The target is the addiction module toxin RelE from Candidatus Paceibacterota.

Target sequence: MYAVKFTRSAKKSFSKIATREQKRIALAIEKLAQDPTIGKSLKGVLKNLWSLRIGAYRVIYQIVKKELVIMVFAVGHRREIYR

Starting minibinder sequence: QPPPTEEDFEIAVIKINTFKLNPKFRGLMKEVKKEYNEVLAAFEANGVKYLTKEDEERFLKIQKIIASVTLELAQ

Co-folded model of the target and the binder:
């Protein structure tokens, strides 16, 4: 069972998401804590980065196996909304 | 180097928008987002979702900046 941690900016980004979507994302994160490999491994050499898609949203995270930690670096809508 | 995909743009914008909320990277991410928006517009304007070599290089620079910020945050 992995502990899920958010960077300060990821926590801020999550708090700005509508409550209904926060609940959906939180449920998906509970599944990550049980199995961090349910996401998609991102190409590149940068620190075992992964992405999990939840509807119109994505969570960008790192698996820190040694510490049994999932570190969430970014979360947000997969498309920018122009104003 | 394969061309950027729609997924690459999605991951980039989520990182840019999240990292902008960190005061240390706010100015840098604002500049990166301006460039991102120009490259995204080029990507979508043709209807076939591809970039010129020039615009591919612009997007690669964006990705490298984002990766550098990600690395710093991982430490």
């Amino acid at each position: 069972m992995y502990a899920v941690k958010f960077t300060r900016s990821a926590k801020k980004s999550f708090s700005k998401i509508a409550t209904r979507e926060q609940k959906r994302i939180a449920l998906a994160i509970e599944k990550l804590a049980q199995d961090p490999t349910i996401g998609k491994s991102l190409k590149g050499v940068l620190k075992n980065l992964w992405s999990l898609r939840i509807g119109a949203y994505r969570v960008i995270y790192q698996i820190v196996k040694k510490e049994l930690v999932i570190m969430v670096f970014a979360v947000g809508h997969r498309r920018e909304i122009y104003r | 180097q394969p061309p950027p995909t729609e997924e690459d743009f999605e991951i980039a914008v989520i990182k840019i928008n999240t990292f902008k909320l960190n005061p240390k990277f706010r100015g840098l991410m604002k500049e990166v987002k301006k460039e991102y928006n120009e490259v995204l517009a080029a990507f979508e304007a043709n209807g076939v979702k591809y970039l010129t070599k020039e615009d591919e290089e612009r997007f690669l620079k964006i990705q490298k900046i984002i990766a550098s910020v990600t690395l710093e945050l991982a430490q």

All structures were computed rather than measured, so every effect on binding is a prediction.

## Round 1: position 13

The first mutation, Val13→Gly, removed a side chain in binder helix 1 that rested against target Glu80. It was predicted to impair binding severely, and the starting design remained the baseline. No reliable complex emerged. Glycine probably both sacrificed the contact and destabilized the helix.

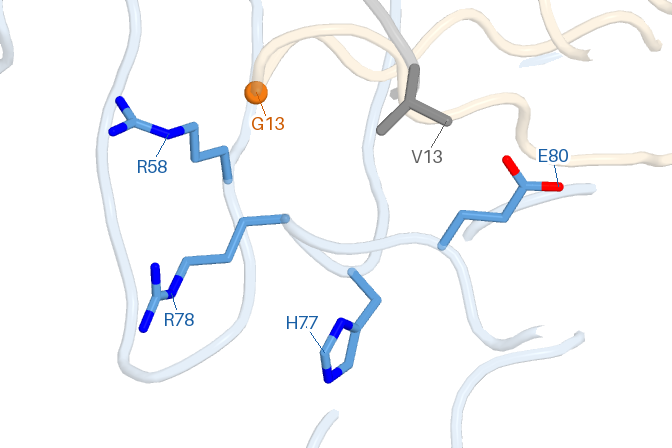
Val13→Gly overlaid on the baseline pose near target Arg58 and Glu80, with the old side chain gray, the new one orange and target residues blue. Here and below, any dashes link polar atoms that lie close in one sampled model; only those that persist from model to model count as bonds in the text.

## Round 2: positions 20 and 48

Lys20→Leu in helix 1 was paired with Val48→Asn in a loop, neither original residue having a consistent target contact. Predicted binding was greatly reduced, and both were dropped. The variant could not be placed with confidence. Interface contacts did not explain this, although an effect on the binder's fold was possible.

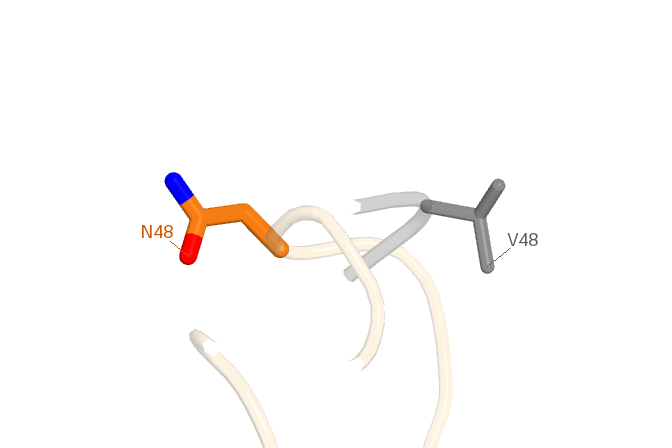
Val48→Asn overlaid on the baseline pose, with no target residue close enough to draw.

## Round 3: positions 22 and 49

Asn22→Asp and Lys49→Arg both altered loops. Asn22 grazed target Ser9, while Lys49 had no regular partner. The pair was predicted to improve binding and entered the baseline. Asp22 still grazed Ser9, and Arg49 just reached target Tyr82. Added negative charge may have suited the basic stretch around Ser9, but such faint contacts established neither a cause nor which mutation mattered.

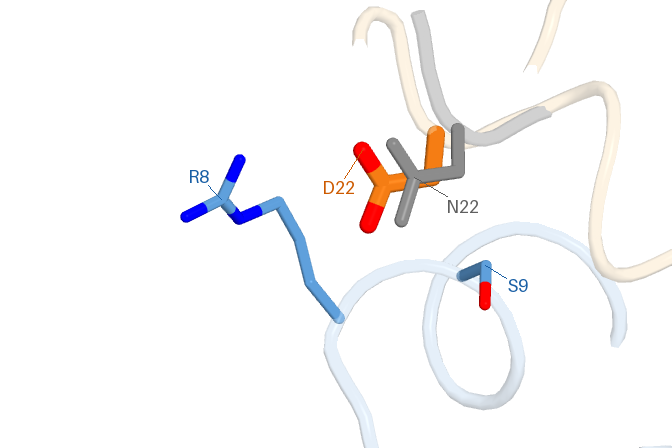
Asn22→Asp beside target Arg8 and Ser9.

## Round 4: positions 44 and 70

Glu44→Lys in helix 2 replaced a residue that lay against target Tyr82 and hydrogen-bonded to it. Thr70→Val in helix 3 replaced one touching target Leu46 and Phe73. The variant was expected to be a stronger binder, and both mutations were carried forward. Lys44 only skimmed target Ile81 and Tyr82, while Val70 kept the threonine's partners. Exchanging a hydroxyl for a methyl plausibly suited that nonpolar patch, though neither mutation was tested alone.

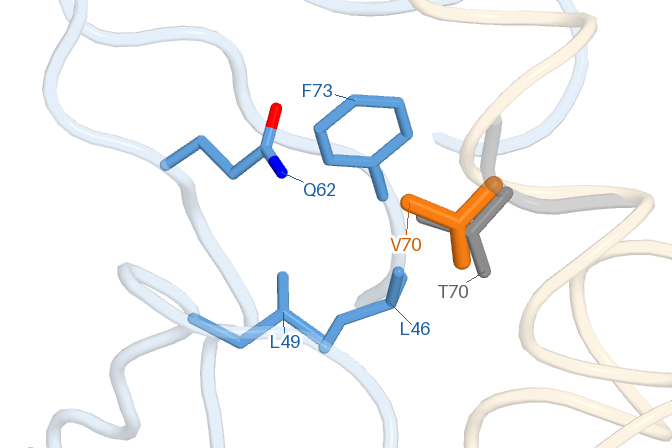
Thr70→Val among target Leu46, Leu49, Gln62 and Phe73.

## Round 5: position 14

Ile14→Gln changed a helix 1 residue nestled against target Arg58 and the strand from Ala74 to His77. It was expected to reduce affinity sharply and was rejected. Modeling gave no dependable binding mode. A flexible, polar amide was probably a poor substitute for a compact hydrocarbon at this enclosed site.

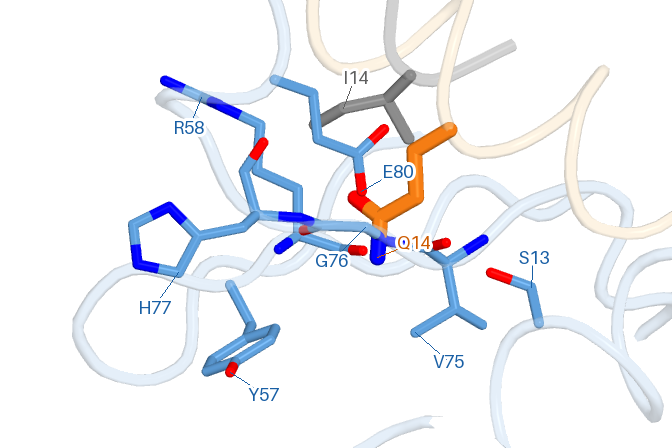
Ile14→Gln overlaid on the baseline pose near target Arg58, Val75, Gly76 and His77.

## Round 6: positions 23 and 74

Pro23→Asp altered a helix 2 residue with no persistent target contact, and Ala74→Met enlarged a helix 3 residue touching target Phe73. Together they were predicted to weaken binding markedly, so the baseline stood. The complex became uncertain. Methionine may have crowded Phe73, or losing proline may have loosened the start of helix 2.

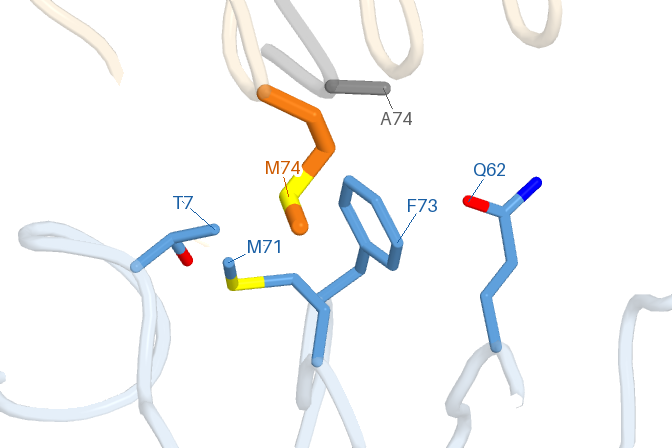
Binder Ala74→Met overlaid on the baseline pose near target Met71 and Phe73.

## Round 7: positions 19 and 21

Phe19→Val and Leu21→Ile both fell in helix 1, where Phe19 met target Phe73 and Leu21 lay along target Ser9, Lys12 and Ser13. A much weaker binder was expected, and neither was kept. No convincing arrangement was found. Valine probably could not replace the aromatic contact, and both new side chains branch near the backbone, which helices tend to disfavor.

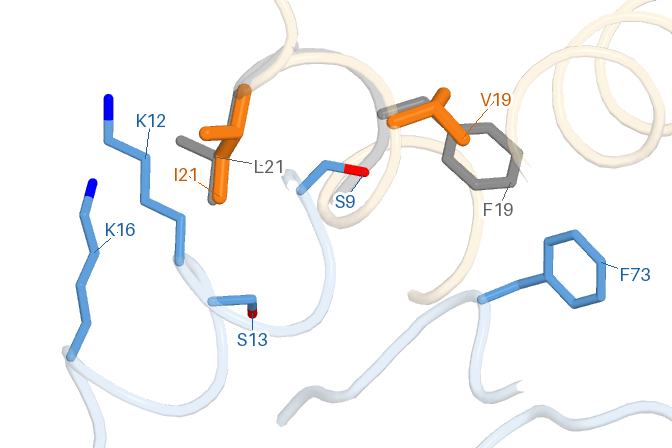
Phe19→Val and Leu21→Ile overlaid on the baseline pose near target Ser9, Lys12, Ser13 and Phe73.

## Round 8: positions 18 and 33

Thr18→Gln in helix 1 accompanied Lys33→Ser in helix 2. Thr18 fitted against target Ser9, Ala10 and Ala74 and hydrogen-bonded to the backbone of target Val75, while Lys33 bonded to that of target Arg83. Predicted binding fell steeply, and the pair was discarded. The variant lacked a trustworthy pose. Glutamine may have been too long for the threonine's niche, although Ser33 could also have contributed.

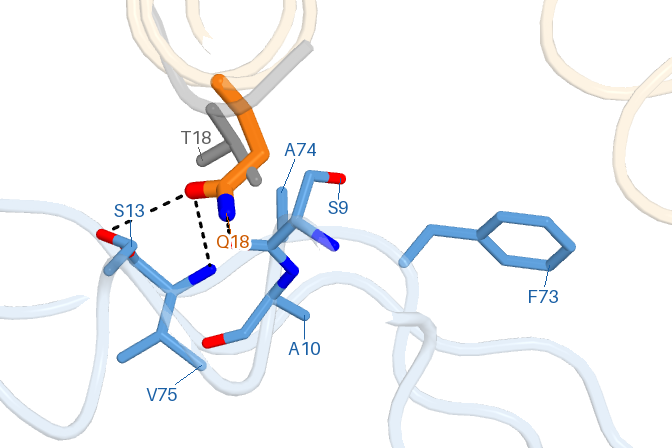
Thr18→Gln near target Ser9, Ala10, Ala74 and Val75.

## Round 9: position 14

Ile14→Phe introduced an aromatic ring at the site lined by target Arg58 and Ala74 to His77. This was predicted to impair binding heavily and was not adopted. Phe14 kept most of those partners, exchanging His77 for target Ile60, and binder Leu73 reached target Thr7. However, binder Glu7, Val13 and Lys15 lost their packing against target Arg58, Glu80 and Ile60, respectively. The bulky ring appeared to unseat its neighbors.

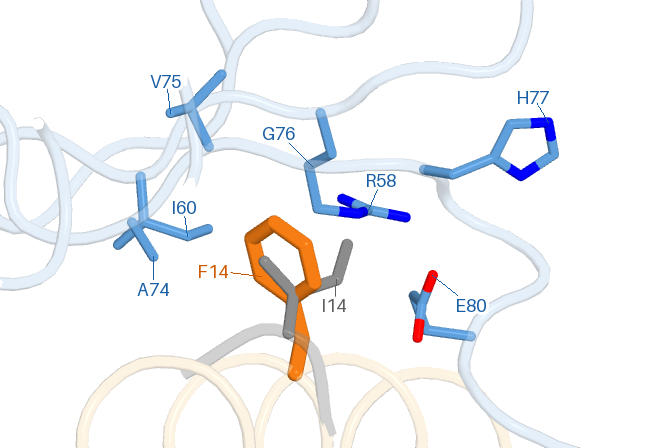
Ile14→Phe among target Arg58, Ile60, Ala74, Val75 and Gly76.

## Round 10: positions 14 and 21

Ile14→Met, at the same site, was combined with Leu21→Ile, where leucine touched target Ser9, Lys12 and Ser13. The combination was expected to reduce affinity greatly, leaving the baseline in place. Ile21 preserved its contacts, but Met14 retained only target Arg58 and Gly76. Binder Glu10 gained target Ile81, while binder Thr18 lost its hydrogen bond and Lys15 and Ala67 lost packing. Methionine was the likelier cause, suggesting that isoleucine's shape mattered as well as its hydrophobicity.

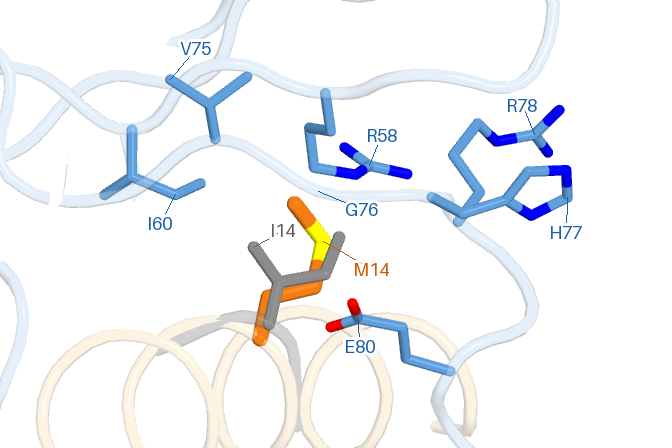
Ile14→Met near target Arg58, Val75, Gly76 and His77.

## Round 11: position 19

Phe19→Leu removed the binder ring that met target Phe73. Predicted binding was reduced, and phenylalanine was retained. Leu19 merely brushed target Ser9, and binder Ala74 also lost contact with Phe73. As with valine earlier, a smaller aliphatic group seemed unable to stand in for the ring.

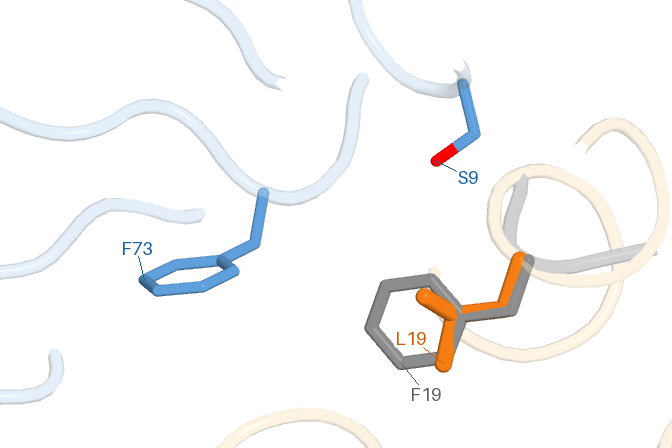
Phe19→Leu with target Ser9 and Phe73.

## Round 12: positions 36 and 40

Tyr36→Gln and Leu40→Tyr changed the face of helix 2 where Tyr36 lightly touched target Ile81 and Leu40 sat firmly against it. They were predicted to weaken binding drastically and were set aside. The binder's placement was unresolved. Together they probably spoiled the nonpolar seat for Ile81 or disturbed the binder's own packing.

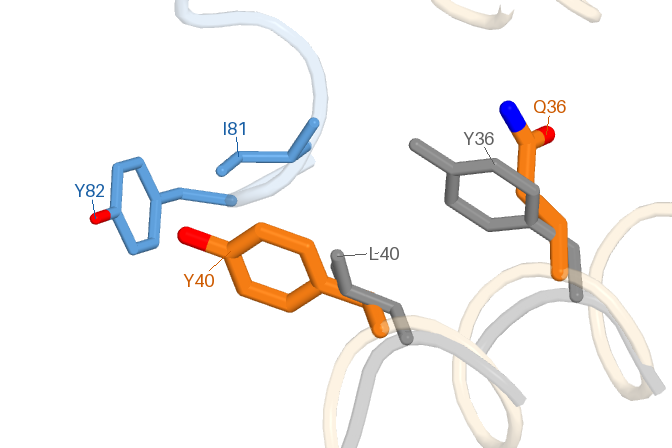
Tyr36→Gln and Leu40→Tyr overlaid on the baseline pose near target Ile81 and Tyr82.

## Round 13: positions 23 and 67

Pro23→Tyr changed a residue without a stable target contact, and Ala67→Phe enlarged a helix 3 residue adjoining target Val45 and Leu46. The result was expected to be a far weaker binder and was not retained. The pose shifted, and neither new ring engaged the target consistently. Binder Ile11 lost target Arg58, and Ile14 lost target Ala74 and Val75. Phe67 may have been too large for the original fit, though the proline's loss was not separately assessed.

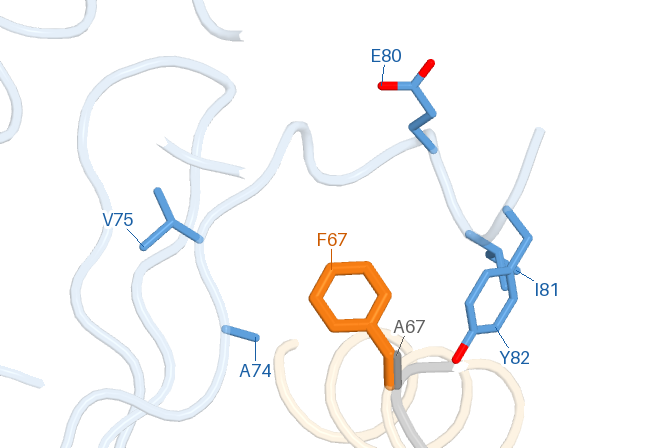
Ala67→Phe, with the old binder overlaid on the new pose, near target Ala74, Val75, Ile81 and Tyr82.

## Round 14: positions 33 and 70

Lys33→Glu reversed the charge of the residue bonded to the backbone of target Arg83. Val70→Lys added a charge where valine touched target Leu46 and Phe73. Predicted binding was strongly reduced, and the baseline was kept. No credible complex was obtained. Lysine probably suited the nonpolar patch poorly, and glutamate could not donate the hydrogen bond that Lys33 had made.

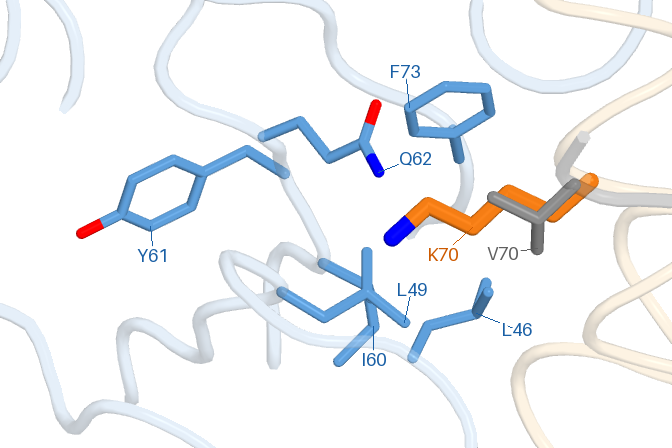
Val70→Lys overlaid on the baseline pose near target Leu46, Leu49 and Phe73.

## Round 15: positions 15 and 18

Lys15→Trp replaced a helix 1 residue leaning on target Ile60. Thr18→Ser trimmed the residue held by target Ser9, Ala10, Ala74 and the Val75 backbone. The pair was predicted to impair binding substantially and was rejected. Trp15 reached target Leu49, Ile60 and Phe73, while Ser18 hydrogen-bonded to Ser9 and the Phe73 backbone. Binder Ile14 traded target Ala74 for Ile60, Phe19 lost Phe73, and Ala67 lost target Val45. Tryptophan may have displaced Phe19, although serine's smaller size could also have mattered.

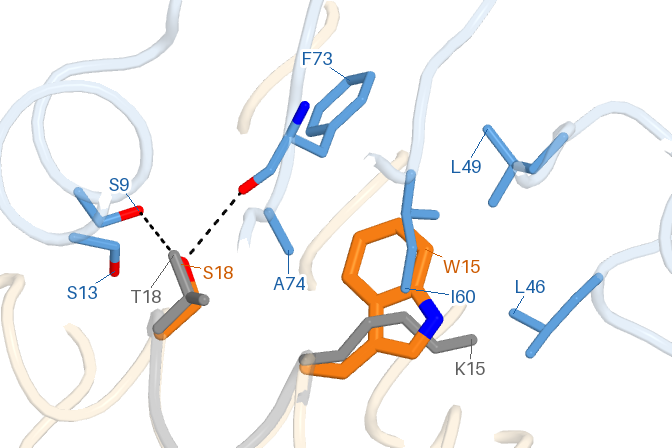
Lys15→Trp and Thr18→Ser near target Ser9, Leu49, Ile60 and Phe73.

## Round 16: positions 7 and 74

Glu7→Gln neutralized a helix 1 residue that formed salt bridges with target Lys40 and Arg58. Ala74→Tyr enlarged the binder residue beside target Phe73. Affinity was expected to drop sharply, and neither mutation was adopted. The model offered no reliable pose. Lost charge pairing and crowding at Phe73 were both plausible causes.

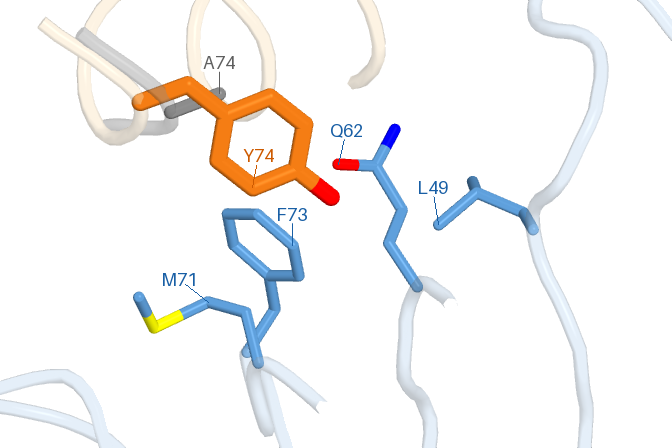
Binder Ala74→Tyr overlaid on the baseline pose near target Leu49, Met71 and Phe73.

## Round 17: position 7

Glu7→Arg reversed the charge of the binder residue paired with target Lys40 and Arg58. It was predicted to weaken binding severely, so glutamate stayed. The variant could not be positioned confidently. Arginine probably turned attraction into repulsion, consistent with a need for an acidic side chain here.

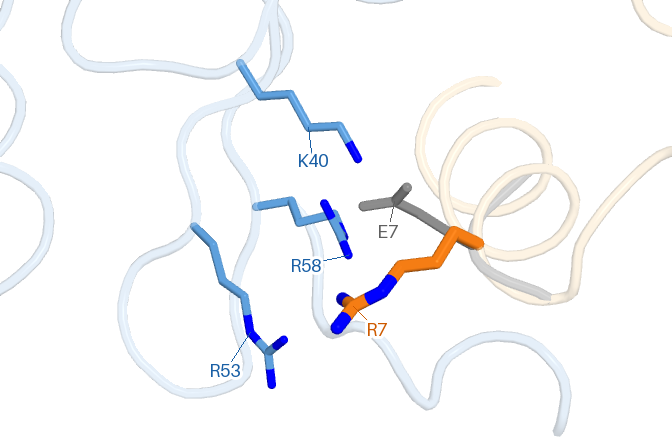
Glu7→Arg overlaid on the baseline pose near target Lys40, Arg53 and Arg58.

## Round 18: position 15

Lys15→Leu substituted an uncharged side chain for the lysine resting on target Ile60. It was expected to enhance affinity and joined the baseline. Leu15 touched target Ile60 and Ala74, while binder Phe9 gained target Ile81. Binder Ile14 gained Ile60 but lost target Ala74 and His77, and Thr18 lost its hydrogen bond to target Val75. Leucine probably matched the nonpolar surface without lysine's charge or tryptophan's bulk.

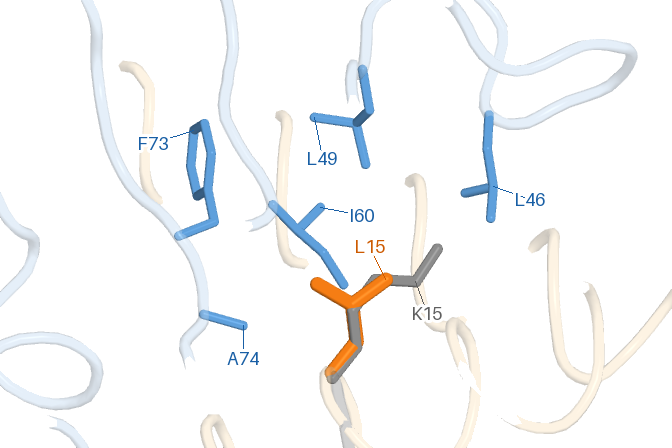
Lys15→Leu among target Leu49, Ile60, Phe73 and Ala74.

## Round 19: position 44

Lys44→Arg changed a helix 2 residue in glancing contact with target Tyr82. Predicted binding was essentially unchanged, and lysine was kept. Arg44 only brushed target Ile81 and Tyr82, suggesting that this peripheral site scarcely distinguished between the basic side chains.

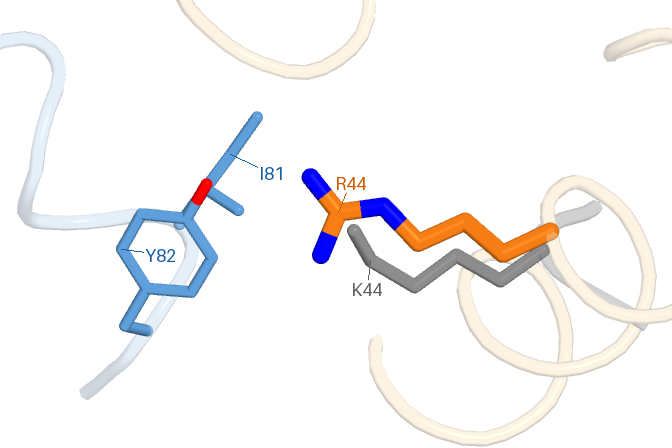
Lys44→Arg beside target Ile81 and Tyr82.

## Final design and target preferences

The best design came from round 18 and carried Lys15→Leu, Asn22→Asp, Glu44→Lys, Lys49→Arg and Thr70→Val. Its interface was modeled with confidence, and it was predicted to bind far more strongly than the starting design.

Final sequence: QPPPTEEDFEIAVILINTFKLDPKFRGLMKEVKKEYNEVLAAFKANGVRYLTKEDEERFLKIQKIIASVVLELAQ

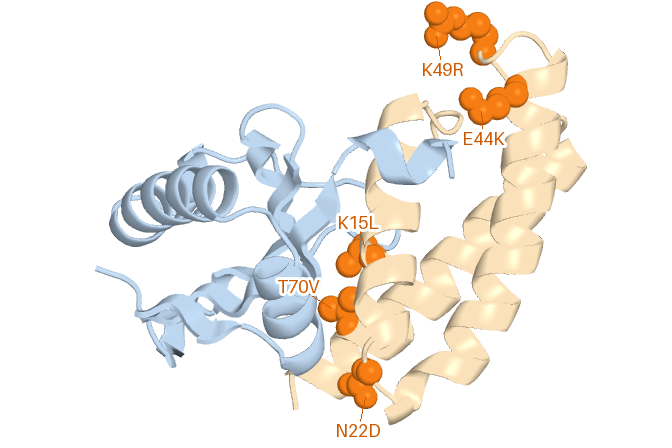
The final complex, with the target pale blue, the binder pale orange and side chains that differ from the start shown as orange spheres.

The predictions favored an interface centered on binder helix 1. At one end, acidic Glu7 paired with target Lys40 and Arg58, and the unvaried Glu10 with target Arg58 and Arg78. Along the middle, they favored moderately sized hydrophobic residues: Val13 against target Glu80 and Ile81, and Ile14 and Leu15 around target Ile60 and the adjacent strand, joined by the unvaried Ile11. Aromatic Phe19 was preferred against target Phe73. Thr18 and Leu21 remained along the target helix bearing Ser9, although their replacements were never tested alone.

Supporting contacts came from binder Leu40 on target Ile81 and from compact, nonpolar Val70 near target Leu49 and Phe73, with evidence only from paired mutations. The predictions disfavored positive charge at binder position 7, glycine at 13, and polar, bulkier or more flexible replacements at 14. They also argued, less directly, against charge at 70 and bulky residues at 15, 67 and 74. Overall, they favored a close fit that preserved neighboring contacts over larger side chains that reached more of the target.